# Side-chain replacements in a nanobody against a LuxR-family regulator

A helical glutamine stood out in the modelled site on the target, a LuxR-family regulatory protein from Thermoflexibacter ruber: the starting nanobody surrounded it with side chains from both CDR1 and CDR2. All structures, and every gain, loss or lack of change described here, were estimated by computation rather than measured.

Target sequence: MLNPANPLTKTEQRIFEVIGSGIISNKAIGNRLSISQHTVKNHKENIKQKLKLTTCQELLELAVQSKQFSPEEKTEE

Starting nanobody: QVQLQESGGGLVQPGGSLRLSCAASGSTSSILFRGWYRQPPGKQREWVATIASSGKTYYADSVKGRFAISRDNAKNTVYLQMNDLKPEDTAVYYCNAQDEDDDSWGQGTQVTVSS

Predicted starting complex, target first:
Amino acid sequence: MLNPANPLTKTEQRIFEVIGSGIISNKAIGNRLSISQHTVKNHKENIKQKLKLTTCQELLELAVQSKQFSPEEKTEE
Amino acid sequence: QVQLQESGGGLVQPGGSLRLSCAASGSTSSILFRGWYRQPPGKQREWVATIASSGKTYYADSVKGRFAISRDNAKNTVYLQMNDLKPEDTAVYYCNAQDEDDDSWGQGTQVTVSS
């Protein structure tokens, strides 16, 4: 359970959501969110620590799984 | 630093199959994820499938069960097998390679599914 006391900041959550669409590189995330790739790198490390993950693969997998839990089944709009 | 070249696009009838290929060259040792995205006419680019360096695969819900991503490490090539194609699969398909810092994109290959 990741969210009853969501440990991610607003920016970390935005990054996590971008990763849920298959985008993991610091450069691509930074371009998408208009923040530097160095800032993204620091946020991703904090996200991994907060969620007790060690690898980018684990981060991608969790973010992808969490995005499919989008409310209202977006595909049905 | 990484160069990607797609091939295998074309025109196919509904229900048909295509296999896309994406050959990589350059500094490929740090690549963590290889994947496919597509841009339908007049729409935003959307994620299709990813294969991690571990070999694990991930798919968008819209293509699960119909598409399969795979790789041949000896040829440094990733494939997208597309089965049971539908008109809504019509798009320019782009392959992508990502490490933690950077991403690279191919130039795209057109897939058209039409009677």
């Amino acid at each position: 359970m990741l969210n009853p006391a969501n440990p991610l900041t607003k920016t970390e959550q935005r990054i996590f959501e971008v990763i849920g669409s298959g985008i993991i590189s610091n450069k691509a995330i930074g371009n998408r969110l208009s923040i530097s790739q160095h800032t993204v790198k620091n946020h991703k490390e904090n996200i991994k620590q907060k969620l007790k993950l060690t690898t980018c693969q684990e981060l991608l997998e969790l973010a992808v799984q969490s995005k499919q839990f989008s409310p209202e089944e977006k595909t049905e709009e | 630093q990484v160069q990607l070249q797609e091939s295998g696009g074309g025109l196919v009838q509904p229900g048909g199959s295509l296999r896309l290929s994406c050959a990589a060259s350059g500094s490929t040792s740090s690549i963590l994820f290889r994947g496919w995205y597509r841009q339908p006419p007049g729409k935003q680019r959307e994620w299709v499938a990813t294969i991690a360096s571990s070999g694990k695969t991930y798919y968008a819900d819209s293509v699960k069960g119909r598409f399969a991503i795979s790789r041949d490490n000896a040829k440094n090539t990733v494939y997208l097998q597309m089965n049971d194609l539908k008109p809504e699969d019509t798009a320019v398909y782009y392959c992508n390679a990502q490490d933690e810092d950077d991403d690279s994109w191919g130039q795209g290959t057109q897939v058209t599914v039409s009677s």

Numbering runs sequentially along each chain and follows no antibody scheme. The glutamine, target Q57, met binder F33, A52, S54 and Y58. The nanobody's framework reached target S21, G22 and V64, while its acidic CDR3 ran along target I24 to K27. Each mutant was compared with the parent sequence, meaning the best design at that point.

## Y58→R

Predicted affinity fell with Y58→R in CDR2. The tyrosine had hydrogen-bonded to target Q57 and rested against L60 and E61, whereas arginine only grazed target Q65. A flat ring with a polar tip probably suited this helical surface better than a flexible cation.

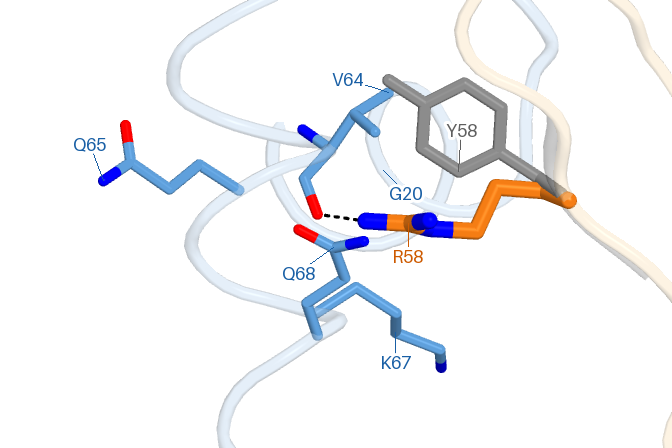
Y58→R near target G20, V64, Q65, K67 and Q68, with the old binder laid onto the new pose (old side chain gray, new orange, target residues blue). In every panel, a dashed line is a polar contact in that particular model; the text follows the consensus of the predictions, so the two can differ.

## D102→P

D102→P in CDR3 was predicted to be severely damaging. Aspartate had formed a salt bridge with target K27, and the mutant could not be placed reliably on the target. Proline restricts the backbone and lacks an amide hydrogen, so it may have distorted the loop.

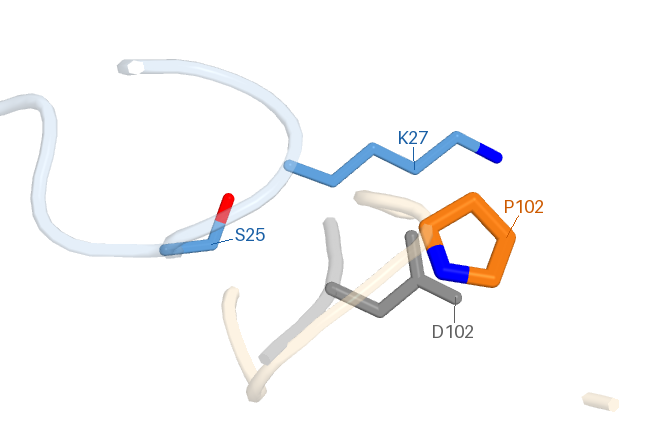
D102→P laid onto the parent's pose, beside target S25 and K27.

## D101→E

Replacing binder D101 with glutamate left predicted affinity about the same, and the parent sequence was retained. Both residues hydrogen-bonded to target N26 and paired backbone to backbone with K27. The extra methylene brought no new partner in this setting.

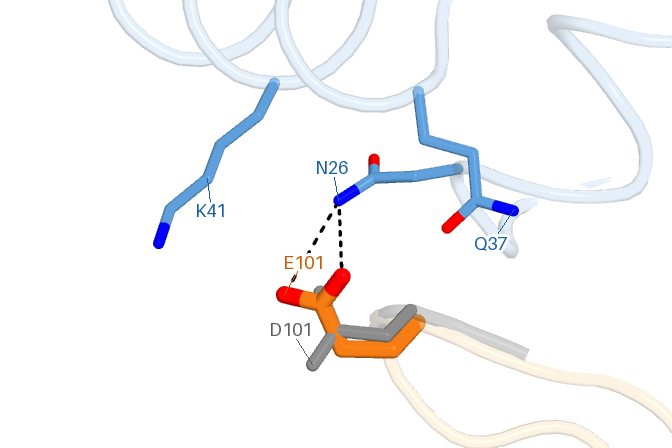
D101→E with target N26, Q37 and K41.

## Q98→N

Q98→N in CDR3 was predicted to be advantageous and was carried forward. Glutamine had lain against target I24 and hydrogen-bonded to the backbone of G22, I24 and S25; the shorter asparagine scarcely reached I24 and S25.

The gains appeared further along the loop. Binder D103 acquired a hydrogen bond to target S25. Binder E100 formed a salt bridge with target K44 and escaped the nearby like charge of E45, although it lost a backbone hydrogen bond to N26. Shortening residue 98 apparently let its neighbours settle more favorably.

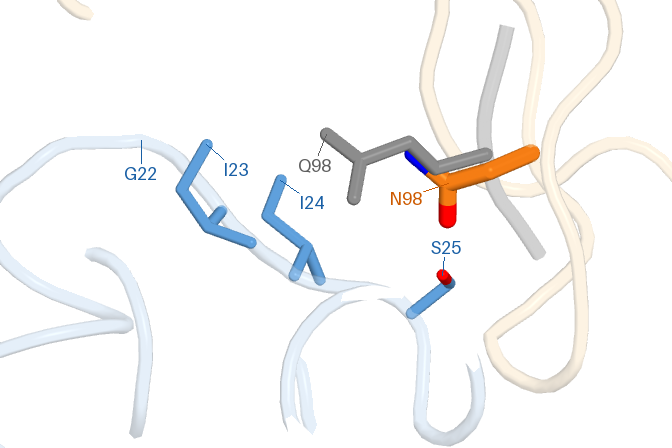
Q98→N beside target G22, I23, I24 and S25.

## D102→Q

The D102→Q mutant was predicted to be tolerated but was not adopted. The salt bridge and close fit with target K27 gave way to glancing contact with S25, K27 and Q37, while binder N98 settled against target S25. The charge at 102 therefore seemed dispensable.

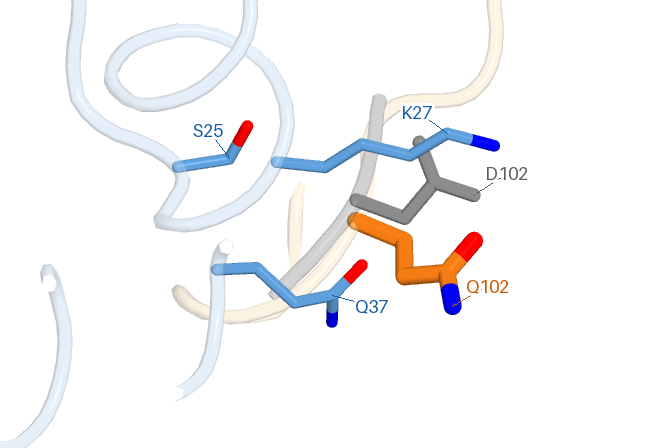
D102→Q with target S25, K27 and Q37.

## F33→Y

F33→Y in CDR1 made little difference to predicted affinity and was not kept. Phenylalanine had nestled among target I24, C56, Q57 and L60; tyrosine retained only Q57, and the pose shifted. Binder Y37 traded its hydrogen bond to the target G22 backbone for packing against G22 and I24, and binder W47 moved from target S21 and G22 to L60. These adjustments may have offset the cost of accommodating a hydroxyl.

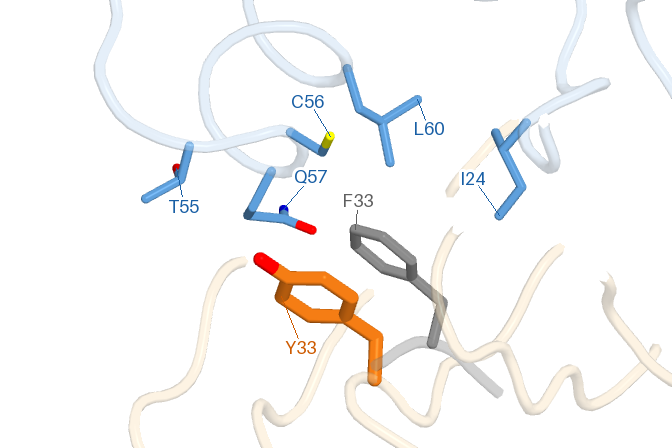
F33→Y among target I24, T55, C56, Q57 and L60.

## A52→P

Predicted affinity fell sharply with A52→P in CDR2. Proline sat against target Q57 as alanine had, and binder N98 gained contact with target S25, so the contacts did not explain the loss. Backbone strain in CDR2 was one possibility.

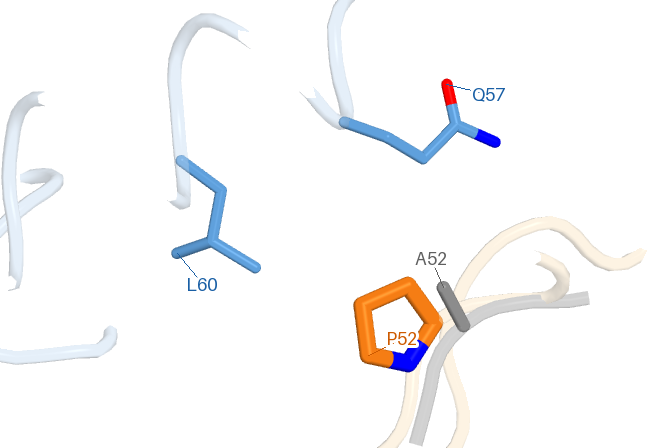
A52→P beside target Q57 and L60.

## N98→F

N98→F was predicted to be highly damaging. The ring leaned on target I24, which asparagine had only brushed, but binder E100 again approached the like charge of target E45, and binder Y58 lost its hydrogen bond to target Q57. The added bulk seemed to improve local packing at the expense of the wider interface.

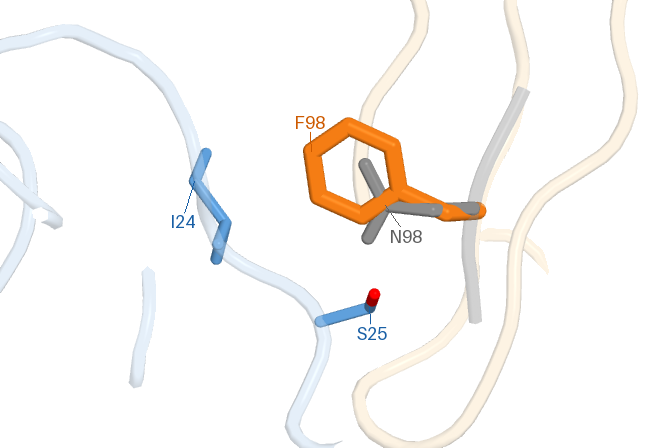
N98→F with target I24 and S25.

## D101→E alongside N98

When D101→E was made in the parent sequence containing N98, predicted affinity rose, and the replacement was carried forward. Glutamate kept the hydrogen bond to target N26 and the backbone pairing with K27, lost the backbone pairing with N26, and added a salt bridge to K41. The same replacement had been neutral alongside Q98, which suggested that N98 positioned the loop so that the longer acid could reach this lysine.

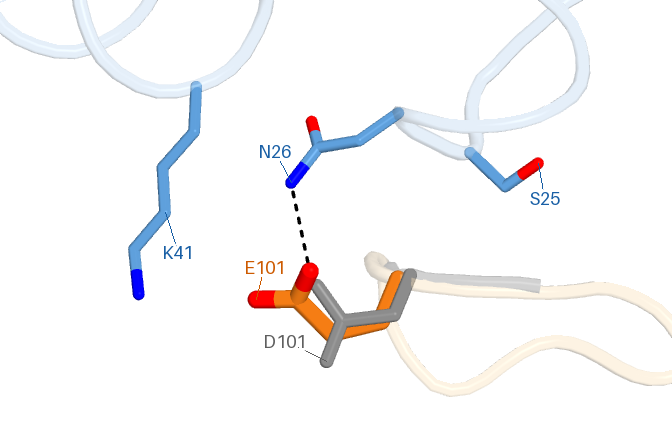
D101→E with target S25, N26 and K41.

## S54→D

S54→D in CDR2 was predicted to be neutral, and serine stayed. Either side chain hydrogen-bonded to target Q57, and the added charge found no salt-bridge partner.

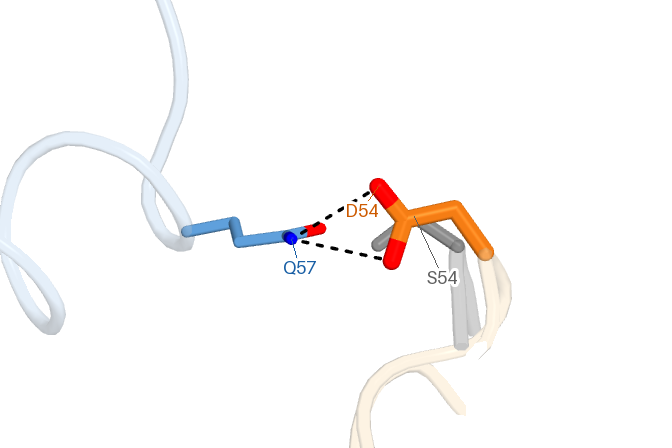
S54→D beside target Q57.

## N98→R

A steep fall in predicted affinity followed N98→R. Asparagine had made only light contact with target I24 and S25, and arginine yielded no dependable pose. Taken with the glutamine and phenylalanine results, this suggested a preference for a short side chain, although the positive charge may also have mattered.

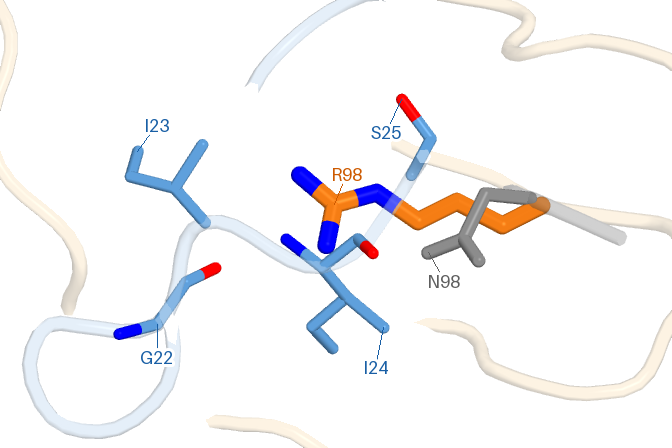
N98→R laid onto the parent's pose, near target G22, I23, I24 and S25.

## D103→N

D103→N in CDR3 was predicted to be strongly damaging. Aspartate had hydrogen-bonded to target S25, whereas the mutant's placement was uncertain. Because the two side chains are nearly the same size, the carboxylate itself probably mattered, either for accepting that bond or for shaping the loop.

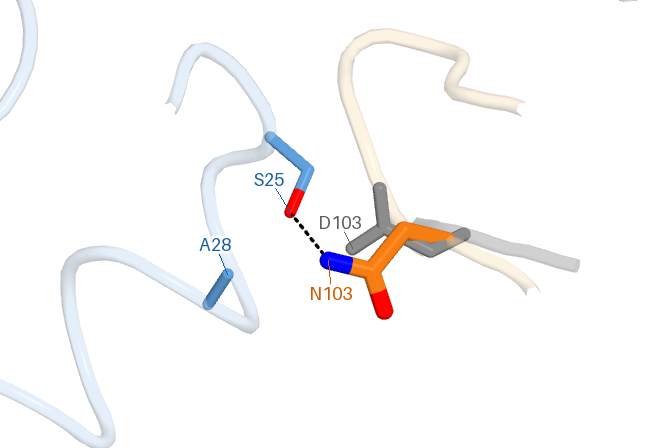
D103→N with target S25 and A28.

## D102→T

Predicted affinity held steady with D102→T, which was not adopted. Threonine stayed against target K27 without the salt bridge, and binder E101 gained a backbone pairing with target N26. This supported the inference that proline had harmed the backbone and that losing the charge cost little.

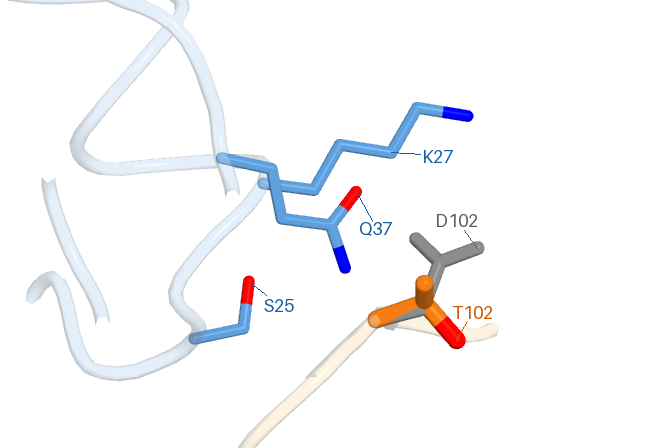
D102→T near target S25, K27 and Q37.

## F33→M

The F33→M mutant showed a large drop in predicted affinity. Methionine kept contact with target I24 and Q57 but not C56 or L60. Binder S54 and Y58 both lost their hydrogen bonds to target Q57, and binder E100 lost its packing against target K44. New contacts from binder Y37 to target G22 and from binder E101 to target N26 did not compensate. Since tyrosine had been tolerated, an aromatic ring here probably helped support the arrangement around Q57.

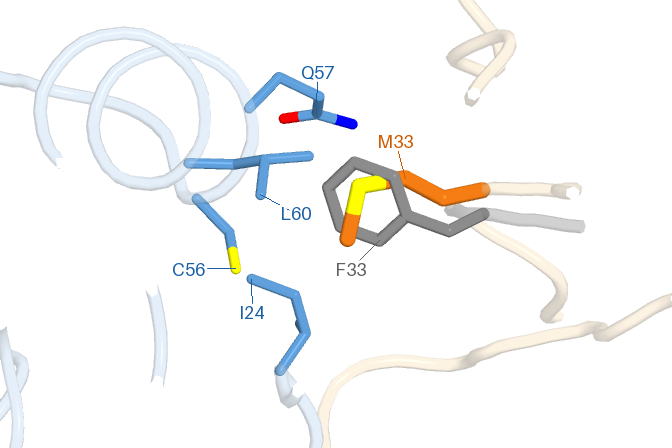
F33→M among target I24, C56, Q57 and L60.

## T50→E

T50→E in CDR2 was predicted to be very damaging. Threonine had lain just within reach of target I24 and L60, and no convincing complex emerged for glutamate. A longer, charged side chain was probably hard to bury beside these nonpolar residues.

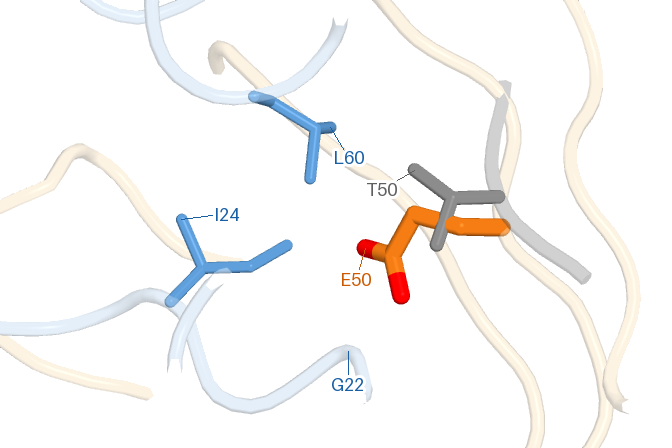
T50→E with target G22, I24 and L60.

## Y59→F

Y59→F in CDR2 was predicted to be tolerated, leaving the parent sequence unchanged. Both rings merely skimmed target V64, so the hydroxyl appeared to contribute little.

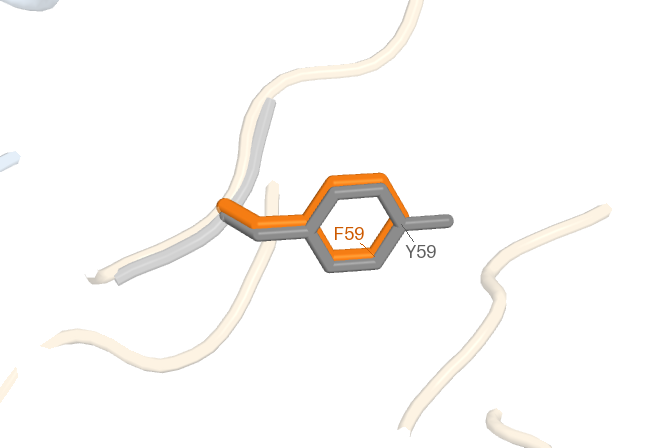
Y59→F, with no target residue close enough to be drawn.

## L32→K

Predicted affinity rose with L32→K in CDR1, and the replacement was kept. Neither leucine nor lysine made a persistent target contact. Elsewhere, binder E100 and E101 each gained a backbone hydrogen bond with target N26, while E100 lost its packing and salt bridge with target K44. The effect was presumably indirect, perhaps through the lysine's influence on the acidic CDR3, but the contacts did not establish a mechanism.

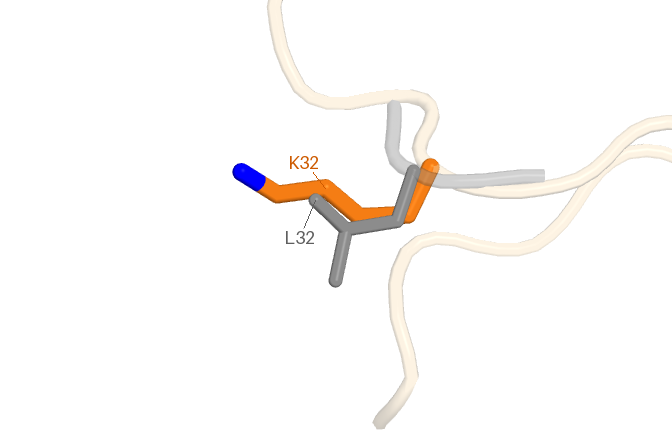
L32→K, with no target residue near enough to be shown.

## L32→K, Q98→N and D101→E together

The best design carried these three replacements, and its predicted affinity was far above that of the starting nanobody.

Final nanobody: QVQLQESGGGLVQPGGSLRLSCAASGSTSSIKFRGWYRQPPGKQREWVATIASSGKTYYADSVKGRFAISRDNAKNTVYLQMNDLKPEDTAVYYCNANDEEDDSWGQGTQVTVSS

Its confidently modelled interface preserved the cluster around target Q57. It also included hydrogen bonds to target Q68 from binder D61, K64 and the backbone of Y59.

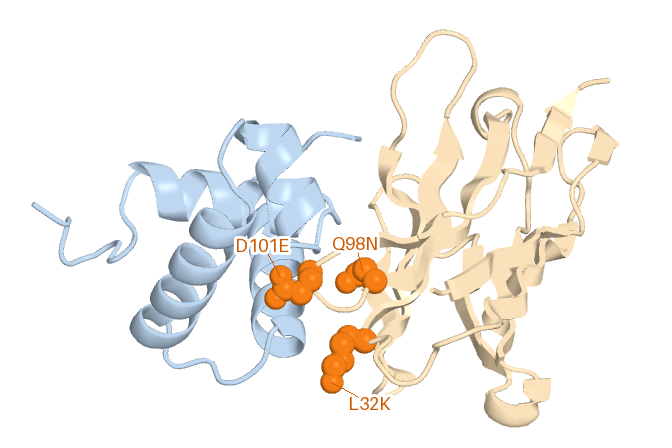
The whole final complex, with the target pale blue, the binder pale orange and the side chains from L32→K, Q98→N and D101→E as orange spheres.

## What the predictions favored

Around target Q57 and L60, the predictions favored aromatic rings at binder positions 33 and 58, alanine over proline at 52, and a small hydrogen-bonding residue at 54. Binder Y37 and W47 contacted the region of target G22, and binder K56 paired with target E61, although none of these was varied.

Along target I24 to K27, they favored a short asparagine at binder 98, backbone hydrogen bonds from 100 and 101, and aspartate at 103. With N98 present, glutamate at 101 was preferred and reached target K41. Position 102 accepted uncharged polar residues, and lysine was preferred to leucine at 32 despite having no steady target contact.

The predictions argued against proline at binder 52 or 102, bulky residues at 98, glutamate at 50, asparagine at 103, and flexible side chains in place of the rings at 33 and 58.